# Fitting an antibody Fv to a heavy metal-binding domain-containing protein

The chemical problem at this site is to satisfy two kinds of surface at once. The target, a heavy metal-binding domain-containing protein from Pseudomonadota, presents a polar, acidic helical face beside strands that offer aromatic rings and backbone hydrogen bonds.

Target sequence: MNIITADTLPNNMRIKEIHGIIETTYPIEISKKGFIRGLVERNKNEHQEAYDNFVNSAKELGNGNTIYGVKISTAIGSFSNGTYLYITYYGTIATTEIIE

Starting Fv: VH: EVQLLESGGDLIQPGGSLRLSCAASGVTLSNFPTSWVRQAPGKGLEWVSIIDIKGKTAYADSVKGRFTISRDNSKNTLYLQMHSLRAEDTAVYYCARSLSAFYFDVWGKGTTVTVSS VL: DIVMTQSPSFLSASVGDRVTITCRASQGIFNFLAWYQQKPGKAPKLLIQAASRLQSGVPSRFSGSGSGTEFTLTISSLQPEDFATYYCQQSATDPTTFGQGTKVEIK

Predicted complex (target, then binder):
């Protein structure tokens, strides 16, 4: 599975078929209330979890070999029962081939 | 094709114990959050428990301390161990997978638990 | 917990009618709202996620809208196969919570 943030493919690749948009949001409870501890360490692990979820979802749902134009969005939501970090990955899933 | 198949539902007396199983095919369960969701007869849907890709678990207040969710990755199977069963636990229990947030895009057919004296 | 309240709990409509079901959250949930269809004796089926994003294979007569605390499922032209119970669900937090359901009968 090729994962590319660029909005266009390299010149040695072409699109055979576009399968649509893939988007996953990975919610992480970061505090019920009080001190936010280990932001650097949690931030690192949380992004990997969200990325793994996105890649796993793409492999299962898509019959493509490439996701291009990948974007990442984060948001924090405060609720009566806790504070959540939402990490969203999205991109275009496609089947591509190497030219030459 | 992703399929989830629940089993282990039974008729049991209050205070009893059961273990539900959810066998998965066409998907590796450890790659996604998976949940148990139940539906009492003639009633709506109630989320029961979740296990995430790291094995972190959460439970509805109504079942905390009585139910345990677990996953056996070698068998690609999700479990719900239930103890101290009550009449209000009577329901069809569904296994469900989410790809994004808590949106359940794949469901099993359900297994029926009846708690009755 | 975030309480989800659907209205109406029950409705009867004719084939071809436009049907609207509403869902209210007890606090803001942004667009973390799903709609499910459940036919008798079957598991629920995800129709819509993220308030308005239609799932693959779901007919285009289904649509969702809303954000924050107020959400709507619309069936633009009711078909006989749309006889079912519909549930909304907030997908922002654990515990994820469902509305009480709206039973739609074709008449």
């Amino acid at each position: 599975m090729n994962i590319i943030t660029a909005d266009t493919l390299p010149n040695n690749m072409r699109i055979k078929e576009i399968h649509g948009i893939i988007e996953t949001t990975y919610p992480i409870e970061i505090s019920k209330k009080g001190f936010i501890r280990g932001l650097v360490e949690r931030n690192k692990n949380e992004h990997q979890e969200a990325y793994d979820n996105f890649v796993n979802s793409a492999k299962e749902l898509g019959n493509g070999n490439t996701i291009y134009g990948v974007k990442i969005s984060t948001a924090i939501g405060s609720f009566s029962n806790g504070t959540y970090l939402y990490i969203t990955y999205y991109g275009t899933i496609a089947t591509t081939e190497i030219i030459e | 094709e992703v399929q989830l198949l629940e089993s282990g539902g039974d008729l049991i007396q209050p205070g009893g114990s059961l273990r539900l199983s959810c066998a998965a095919s066409g998907v590796t369960l450890s790659n996604f959050p998976t949940s148990w969701v139940r539906q009492a007869p003639g009633k709506g849907l109630e989320w029961v428990s979740i296990i995430d890709i790291k094995g972190k678990t959460a439970y509805a207040d109504s079942v905390k301390g009585r139910f345990t969710i677990s996953r056996d990755n070698s068998k690609n199977t999700l479990y719900l161990q239930m103890h101290s069963l009550r009449a209000e636990d009577t329901a069809v229990y569904y296994c469900a997978r989410s790809l994004s947030a808590f949106y359940f895009d794949v469901w099993g057919k359900g297994t029926t638990v009846t708690v009755s004296s | 917990d975030i309480v989800m309240t659907q209205s109406p709990s029950f409705l009867s409509a004719s084939v071809g009618d436009r049907v609207t079901i509403t869902c209210r959250a007890s606090q803001g949930i942004f667009n973390f709202l799903a709609w499910y269809q459940q036919k008798p004796g079957k598991a629920p089926k995800l129709l819509i996620q993220a308030a308005s994003r239609l799932q693959s294979g779901v007919p285009s007569r289904f649509s969702g809208s809303g954000s924050g605390t107020e959400f709507t499922l619309t069936i633009s032209s009711l078909q006989p196969e749309d006889f079912a119970t519909y549930y909304c669900q907030q997908s922002a937090t654990d515990p994820t919570t469902f509305g009480q359901g709206t039973k739609v009968e074709i008449k």

All structures and outcomes here were computed from models of the interface, not measured. Numbering runs sequentially along each chain, without an antibody scheme. Binder residues are marked heavy or light, and unmarked residues belong to the target.

In the starting model, the heavy chain covered the helical face and the strand around T25, while the light chain gathered around F79, Y84 and Y86. Each trial was made on the running best and compared with it.

## CDR-H3 and the aromatic patch

Trial 1, heavy L99Y/heavy S100H/light T93W, was a large predicted setback. Heavy L99 had rested against S57, heavy S100 had hydrogen-bonded to the T25 backbone, and light T93 had lain against F79 and Y84. The variant could not be placed reliably, perhaps because the rings crowded a close fit.

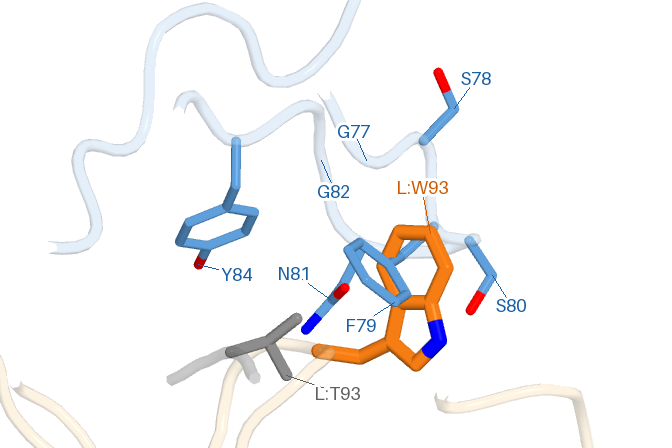
Light T93W laid onto the earlier pose near F79, N81 and Y84, with the old side chain gray, the new one orange and target residues blue. Each close-up shows one of several predicted models, with close polar atoms joined by dashes; the text goes by what most predictions agree on, which may be fewer bonds.

In trial 2, light F30Y was predicted to make a poorer binder. Tyrosine touched G77 and F79 just as phenylalanine had, so the contacts did not explain the loss. Its hydroxyl may have given up water without finding a partner.

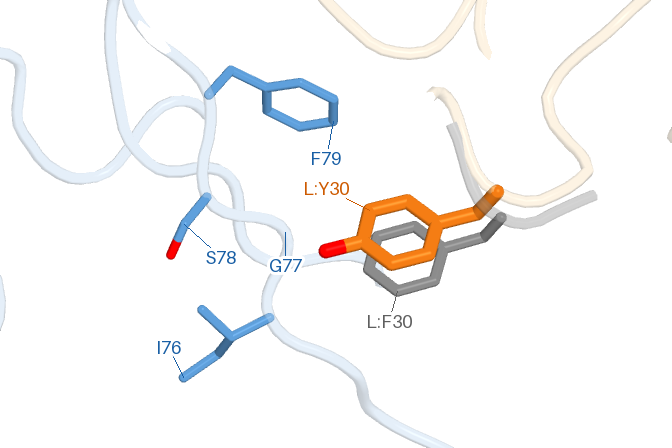
Light F30Y beside G77 and F79.

Heavy K54H/heavy S100Y/light A92Y, trial 3, greatly destabilized the modelled complex, leaving no trustworthy arrangement. Heavy K54 had touched E49. Heavy S100 and light A92 were small residues held against the T25 strand and F79 respectively, where tyrosines may not have fitted.

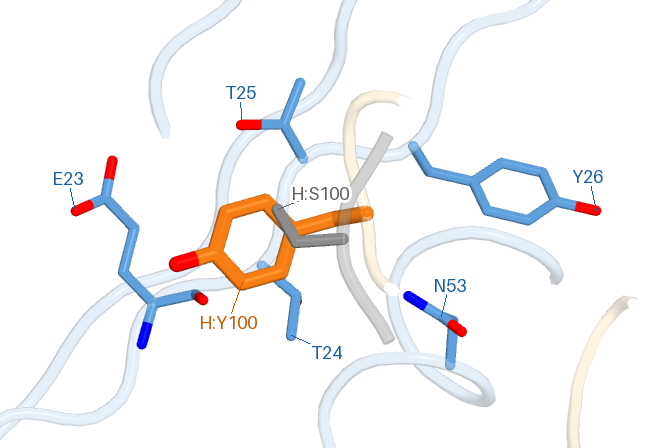
Heavy S100Y laid onto the earlier pose near T24, T25 and Y26.

For trial 4, heavy I53R/light I29P/light F32H, predicted binding deteriorated. Heavy I53 had met Y26 and E49, light I29 had grazed F79, and light F32 had covered T25 and Y86. With the new placement uncertain, added polarity and a proline-constrained loop were both possible causes.

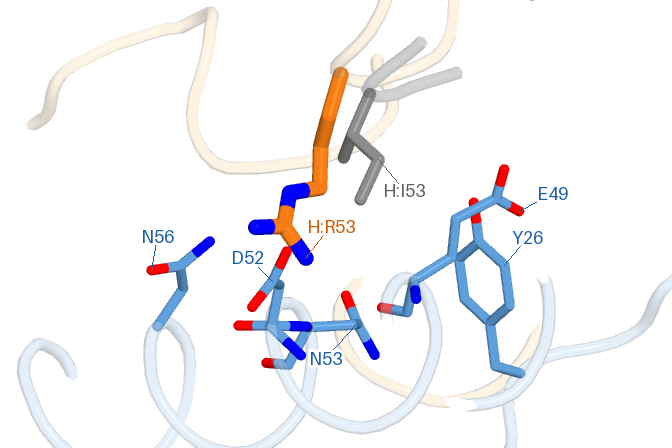
Heavy I53R laid onto the earlier pose near Y26, E49 and N53.

In trial 5, heavy N31F/light F32W/light T93V sharply weakened predicted affinity, and no dependable pose emerged. The substitutions put a ring where heavy N31 had met polar N56, enlarged the ring against T25 and Y86, and removed a hydroxyl beside Y84. Their effects could not be separated.

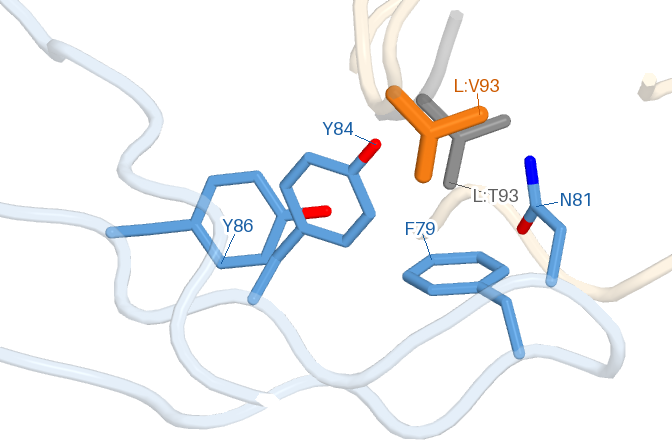
Light T93V near F79, N81 and Y84.

## Around P27 and the S80–N81 loop

With heavy F102Y in trial 6, the modelled complex formed about as readily. The ring lost steady contact with P27, and heavy I53 shifted from E49 to N53. Heavy K54 gained a salt bridge to D52, while heavy K56 approached the like-charged R42. Gains and losses may have cancelled, and the substitution was not kept.

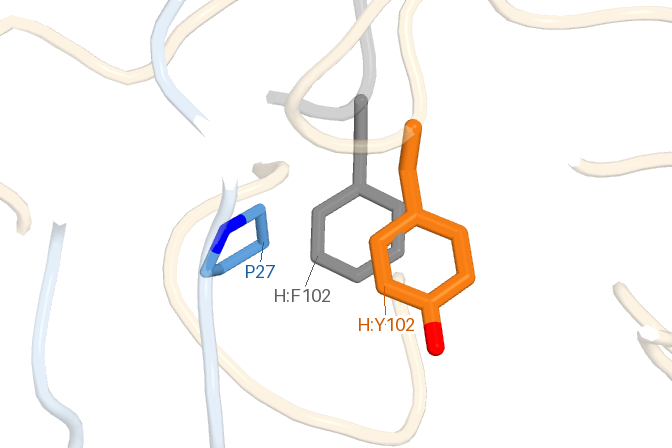
Heavy F102Y beside P27.

Trial 7, heavy I53R/heavy F102W/light T93Y, was a major setback in prediction. Larger side chains replaced those touching Y26 and E49, P27, and F79 and Y84. Crowding was plausible, but the model was too uncertain to locate it.

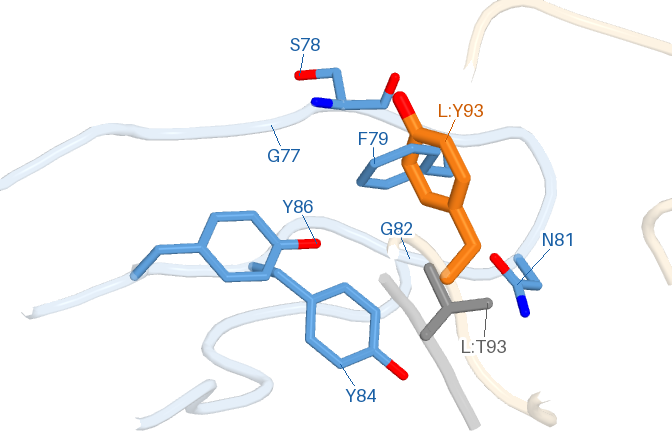
Light T93Y laid onto the earlier pose near F79, Y84 and Y86.

In trial 8, light D94T was predicted to make a better binder. Aspartate had placed a negative charge near E29. Threonine removed that pairing while preserving the backbone hydrogen bonds to N81 and Y84, so relief of repulsion was the likely reason. Heavy I53 also moved from E49 to N53. This variant became the running best.

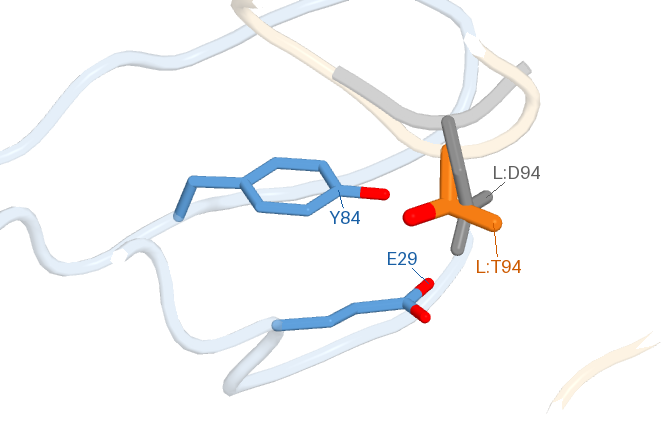
Light D94T beside E29 and Y84.

Heavy F32A/heavy S100G/light T93S, trial 9, strongly destabilized the predicted complex, which had no well-defined pose. All three side chains shrank: heavy F32 had covered N56 and S57, heavy S100 had bonded to T25, and light T93 had touched F79 and Y84 while bonding to N81. Too much contact surface may have been removed together.

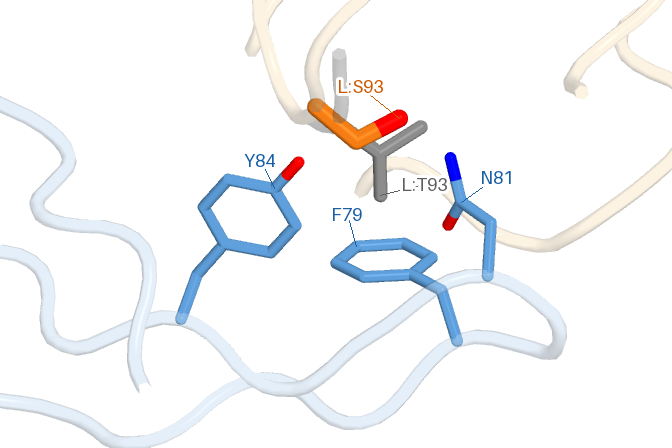
Light T93S near F79, N81 and Y84.

For trial 10, heavy F32M/light Q27D/light F32M, predicted binding persisted roughly unchanged. Heavy M32 lost steady contact with the helix, and light M32 retained Y86 but not T25. Light D27 left F79 yet kept the hydrogen bonds to S80. These lost contacts appeared dispensable in this combination, though the variant was not adopted.

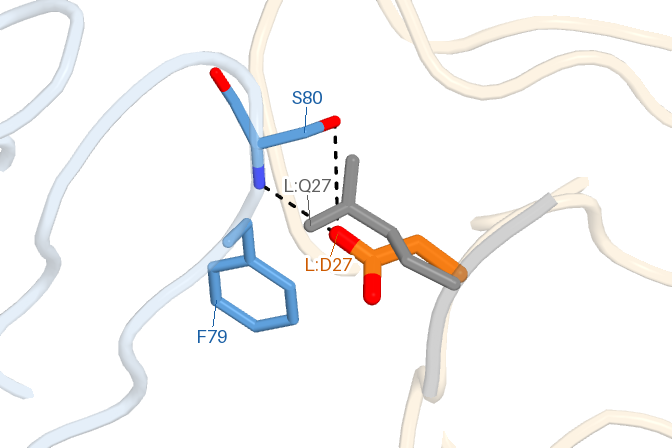
Light Q27D beside F79 and S80.

## The helical face and CDR-L3

In trial 11, heavy I53Y weakened predicted affinity. Isoleucine had lain against N53, whereas tyrosine reached E49 and D52 and hydrogen-bonded to the latter. Heavy F102 meanwhile lost P27. The new bond apparently did not repay the disturbed packing.

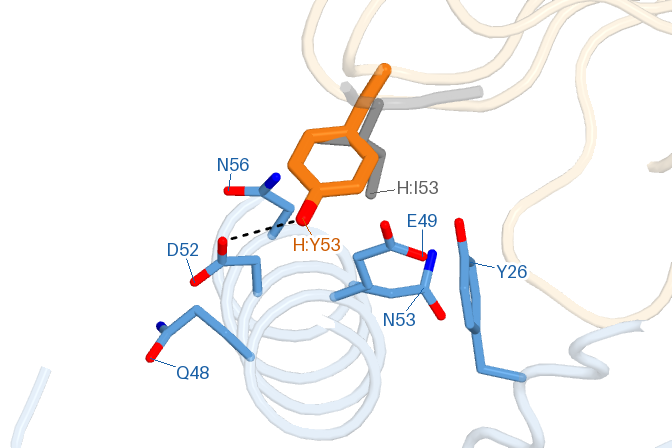
Heavy I53Y among E49, D52 and N53.

With heavy I53N in trial 12, the modelled complex formed less readily. Asparagine gave up the contact with N53 and only brushed Y26, D52 and N56. Together with the tyrosine result, this suggested that a compact hydrophobic side chain suited the position despite its polar surroundings.

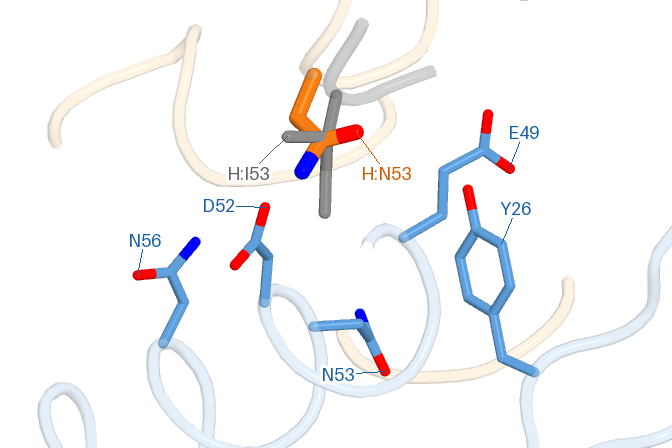
Heavy I53N near Y26, D52 and N56.

Trial 13, heavy L99Q/light Q27K/light A92M, was a severe predicted setback without a credible pose. It made the side chain against S57 polar, put a positive charge on the partner of S80, and lengthened the small residue against F79. No one change could be blamed.

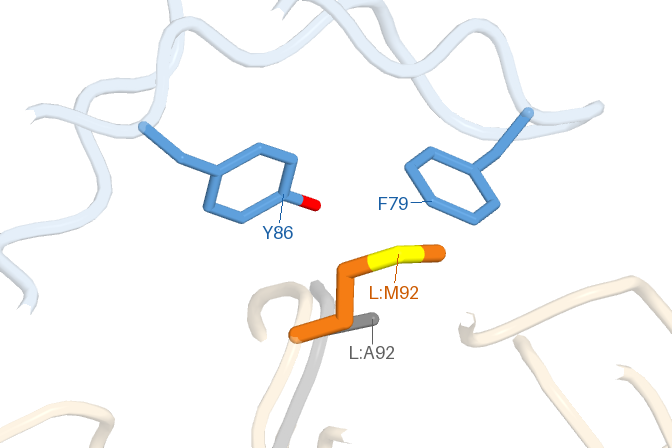
Light A92M laid onto the earlier pose near F79 and Y86.

In trial 14, heavy N31L/heavy I53Y/light T93M was predicted to make a much poorer binder. Heavy L31 retained the contacts with N56, and heavy Y53, already unfavorable alone, again bonded to D52. Light M93 touched F79, N81 and Y84 but lost threonine's hydrogen bond to N81. Heavy S100 lost its bond to T25 and heavy K54 left E49, losses that probably outweighed heavy D52 moving away from that same acid.

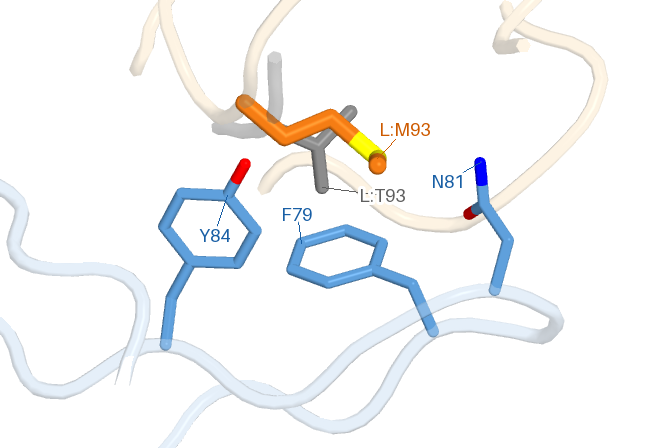
Light T93M against F79, N81 and Y84.

## Strand contacts and the neighborhood of E49

Heavy L99W/light A92G/light T93A, trial 15, destabilized the modelled complex. Tryptophan reproduced leucine's contacts with N53 and S57 and added none. Light G92 kept its backbone bond to Y86 but lost F79, and light A93 could not bond to N81. The thinner CDR-L3 contact was a plausible cause.

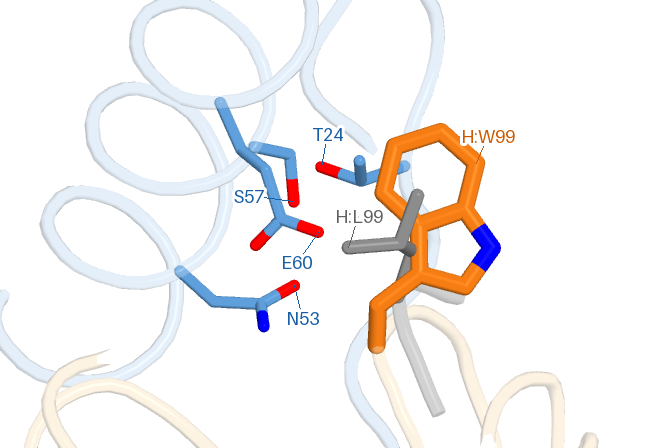
Heavy L99W near N53, S57 and E60.

For trial 16, heavy I53E/heavy R97Q/light A92M, predicted binding deteriorated greatly, and the placement was unresolved. The substitutions brought an acid toward E49 and D52, removed the arginine that formed a salt bridge with E60, and added bulk beside F79. Both charge changes looked ill suited to an acidic helix, though neither was tested alone.

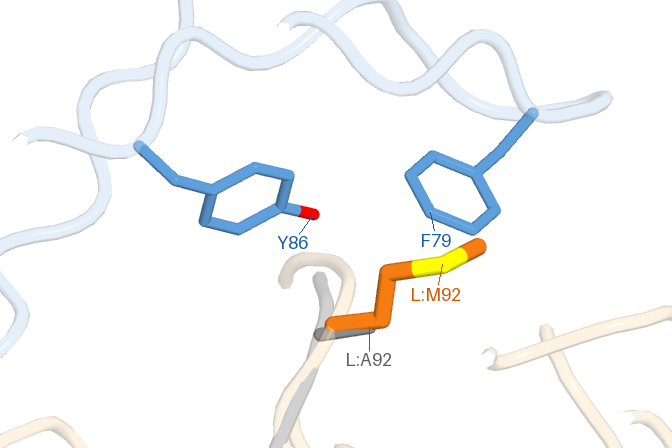
Light A92M laid onto the earlier pose beside F79 and Y86.

In trial 17, heavy N31K/heavy S100R/heavy A101K weakened predicted affinity. Heavy K31 kept its contacts with N56. Heavy R100 bonded to the backbone of E23 instead of T25, and heavy K101 lay against Y26 and P27, giving up alanine's backbone pairing with T25. Neighboring contacts shifted too, with heavy F102 leaving P27. The long side chains seemed to pull CDR-H3 off its strand partner, and none formed a salt bridge.

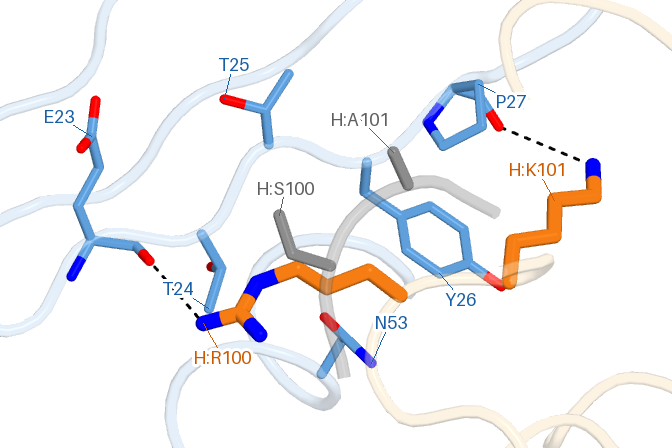
Heavy S100R and heavy A101K along E23, T24, T25, Y26 and P27.

With heavy K54G/heavy A58S/heavy F102Y in trial 18, the modelled complex formed more readily. Lysine had lain against E49, which glycine only skimmed, and heavy I53 regained contact there. Heavy position 58 made no steady target contact before or after. Heavy Y102 held P27, while heavy S100 lost T24 but kept its bond to T25. Heavy F102Y had been neutral alone on the starting design, so glycine may have helped by letting CDR-H2 settle, although no variant isolated it. All three substitutions were kept.

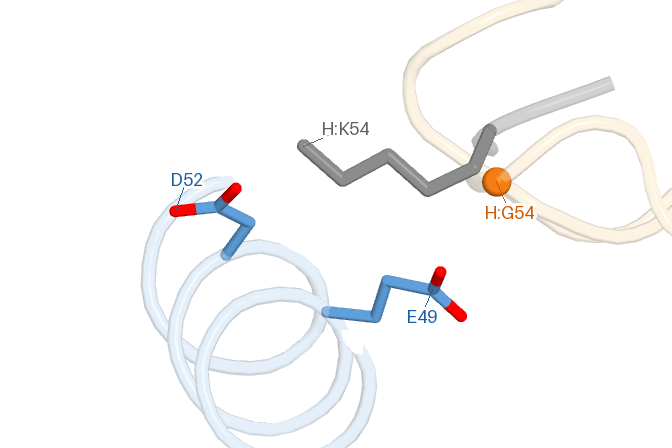
Heavy K54G near E49 and D52.

## The interface as a whole

The best design combined light D94T with heavy K54G/heavy A58S/heavy F102Y. It was predicted to bind far better than the start, with a confidently modelled interface.

Final Fv: VH: EVQLLESGGDLIQPGGSLRLSCAASGVTLSNFPTSWVRQAPGKGLEWVSIIDIGGKTSYADSVKGRFTISRDNSKNTLYLQMHSLRAEDTAVYYCARSLSAYYFDVWGKGTTVTVSS VL: DIVMTQSPSFLSASVGDRVTITCRASQGIFNFLAWYQQKPGKAPKLLIQAASRLQSGVPSRFSGSGSGTEFTLTISSLQPEDFATYYCQQSATTPTTFGQGTKVEIK

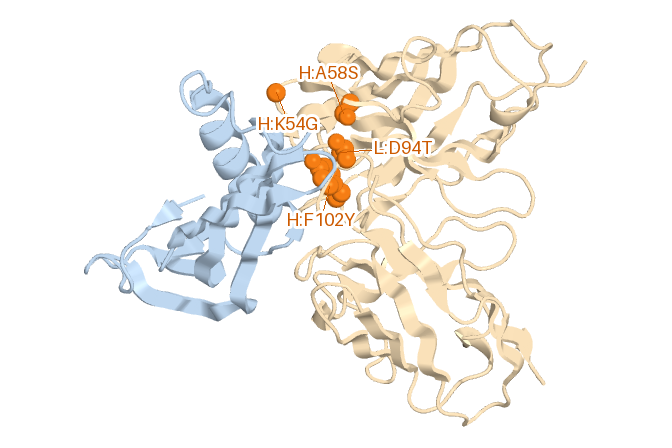
The final complex, with the target pale blue, the binder pale orange and side chains that differ from the start shown as orange spheres.

On the helical side, the predictions favored isoleucine at heavy 53, touching Y26, E49 and N53, over tyrosine or asparagine. The best model retained the salt bridge from heavy R97 to E60 and backbone bonds from heavy N31 and heavy L99 to N56 and N53. Along the strand, it used small residues at heavy 100 and 101 to bond with T25 and an aromatic ring at heavy 102 against P27.

On the light side, the predictions favored phenylalanine at light 30 against F79 and a neutral threonine at light 94 near E29. Light A92 and light T93 supplied compact packing and hydrogen bonds, light Q27 bonded to S80, and light R53 paired with E23.

The predictions argued against an acid beside E29 and against replacing heavy S100, light A92 or light T93, whether with larger or smaller residues, although those three were changed only in combinations. Overall, they favored close-fitting side chains that preserved the backbone hydrogen bonds over added bulk or indiscriminate positive charge.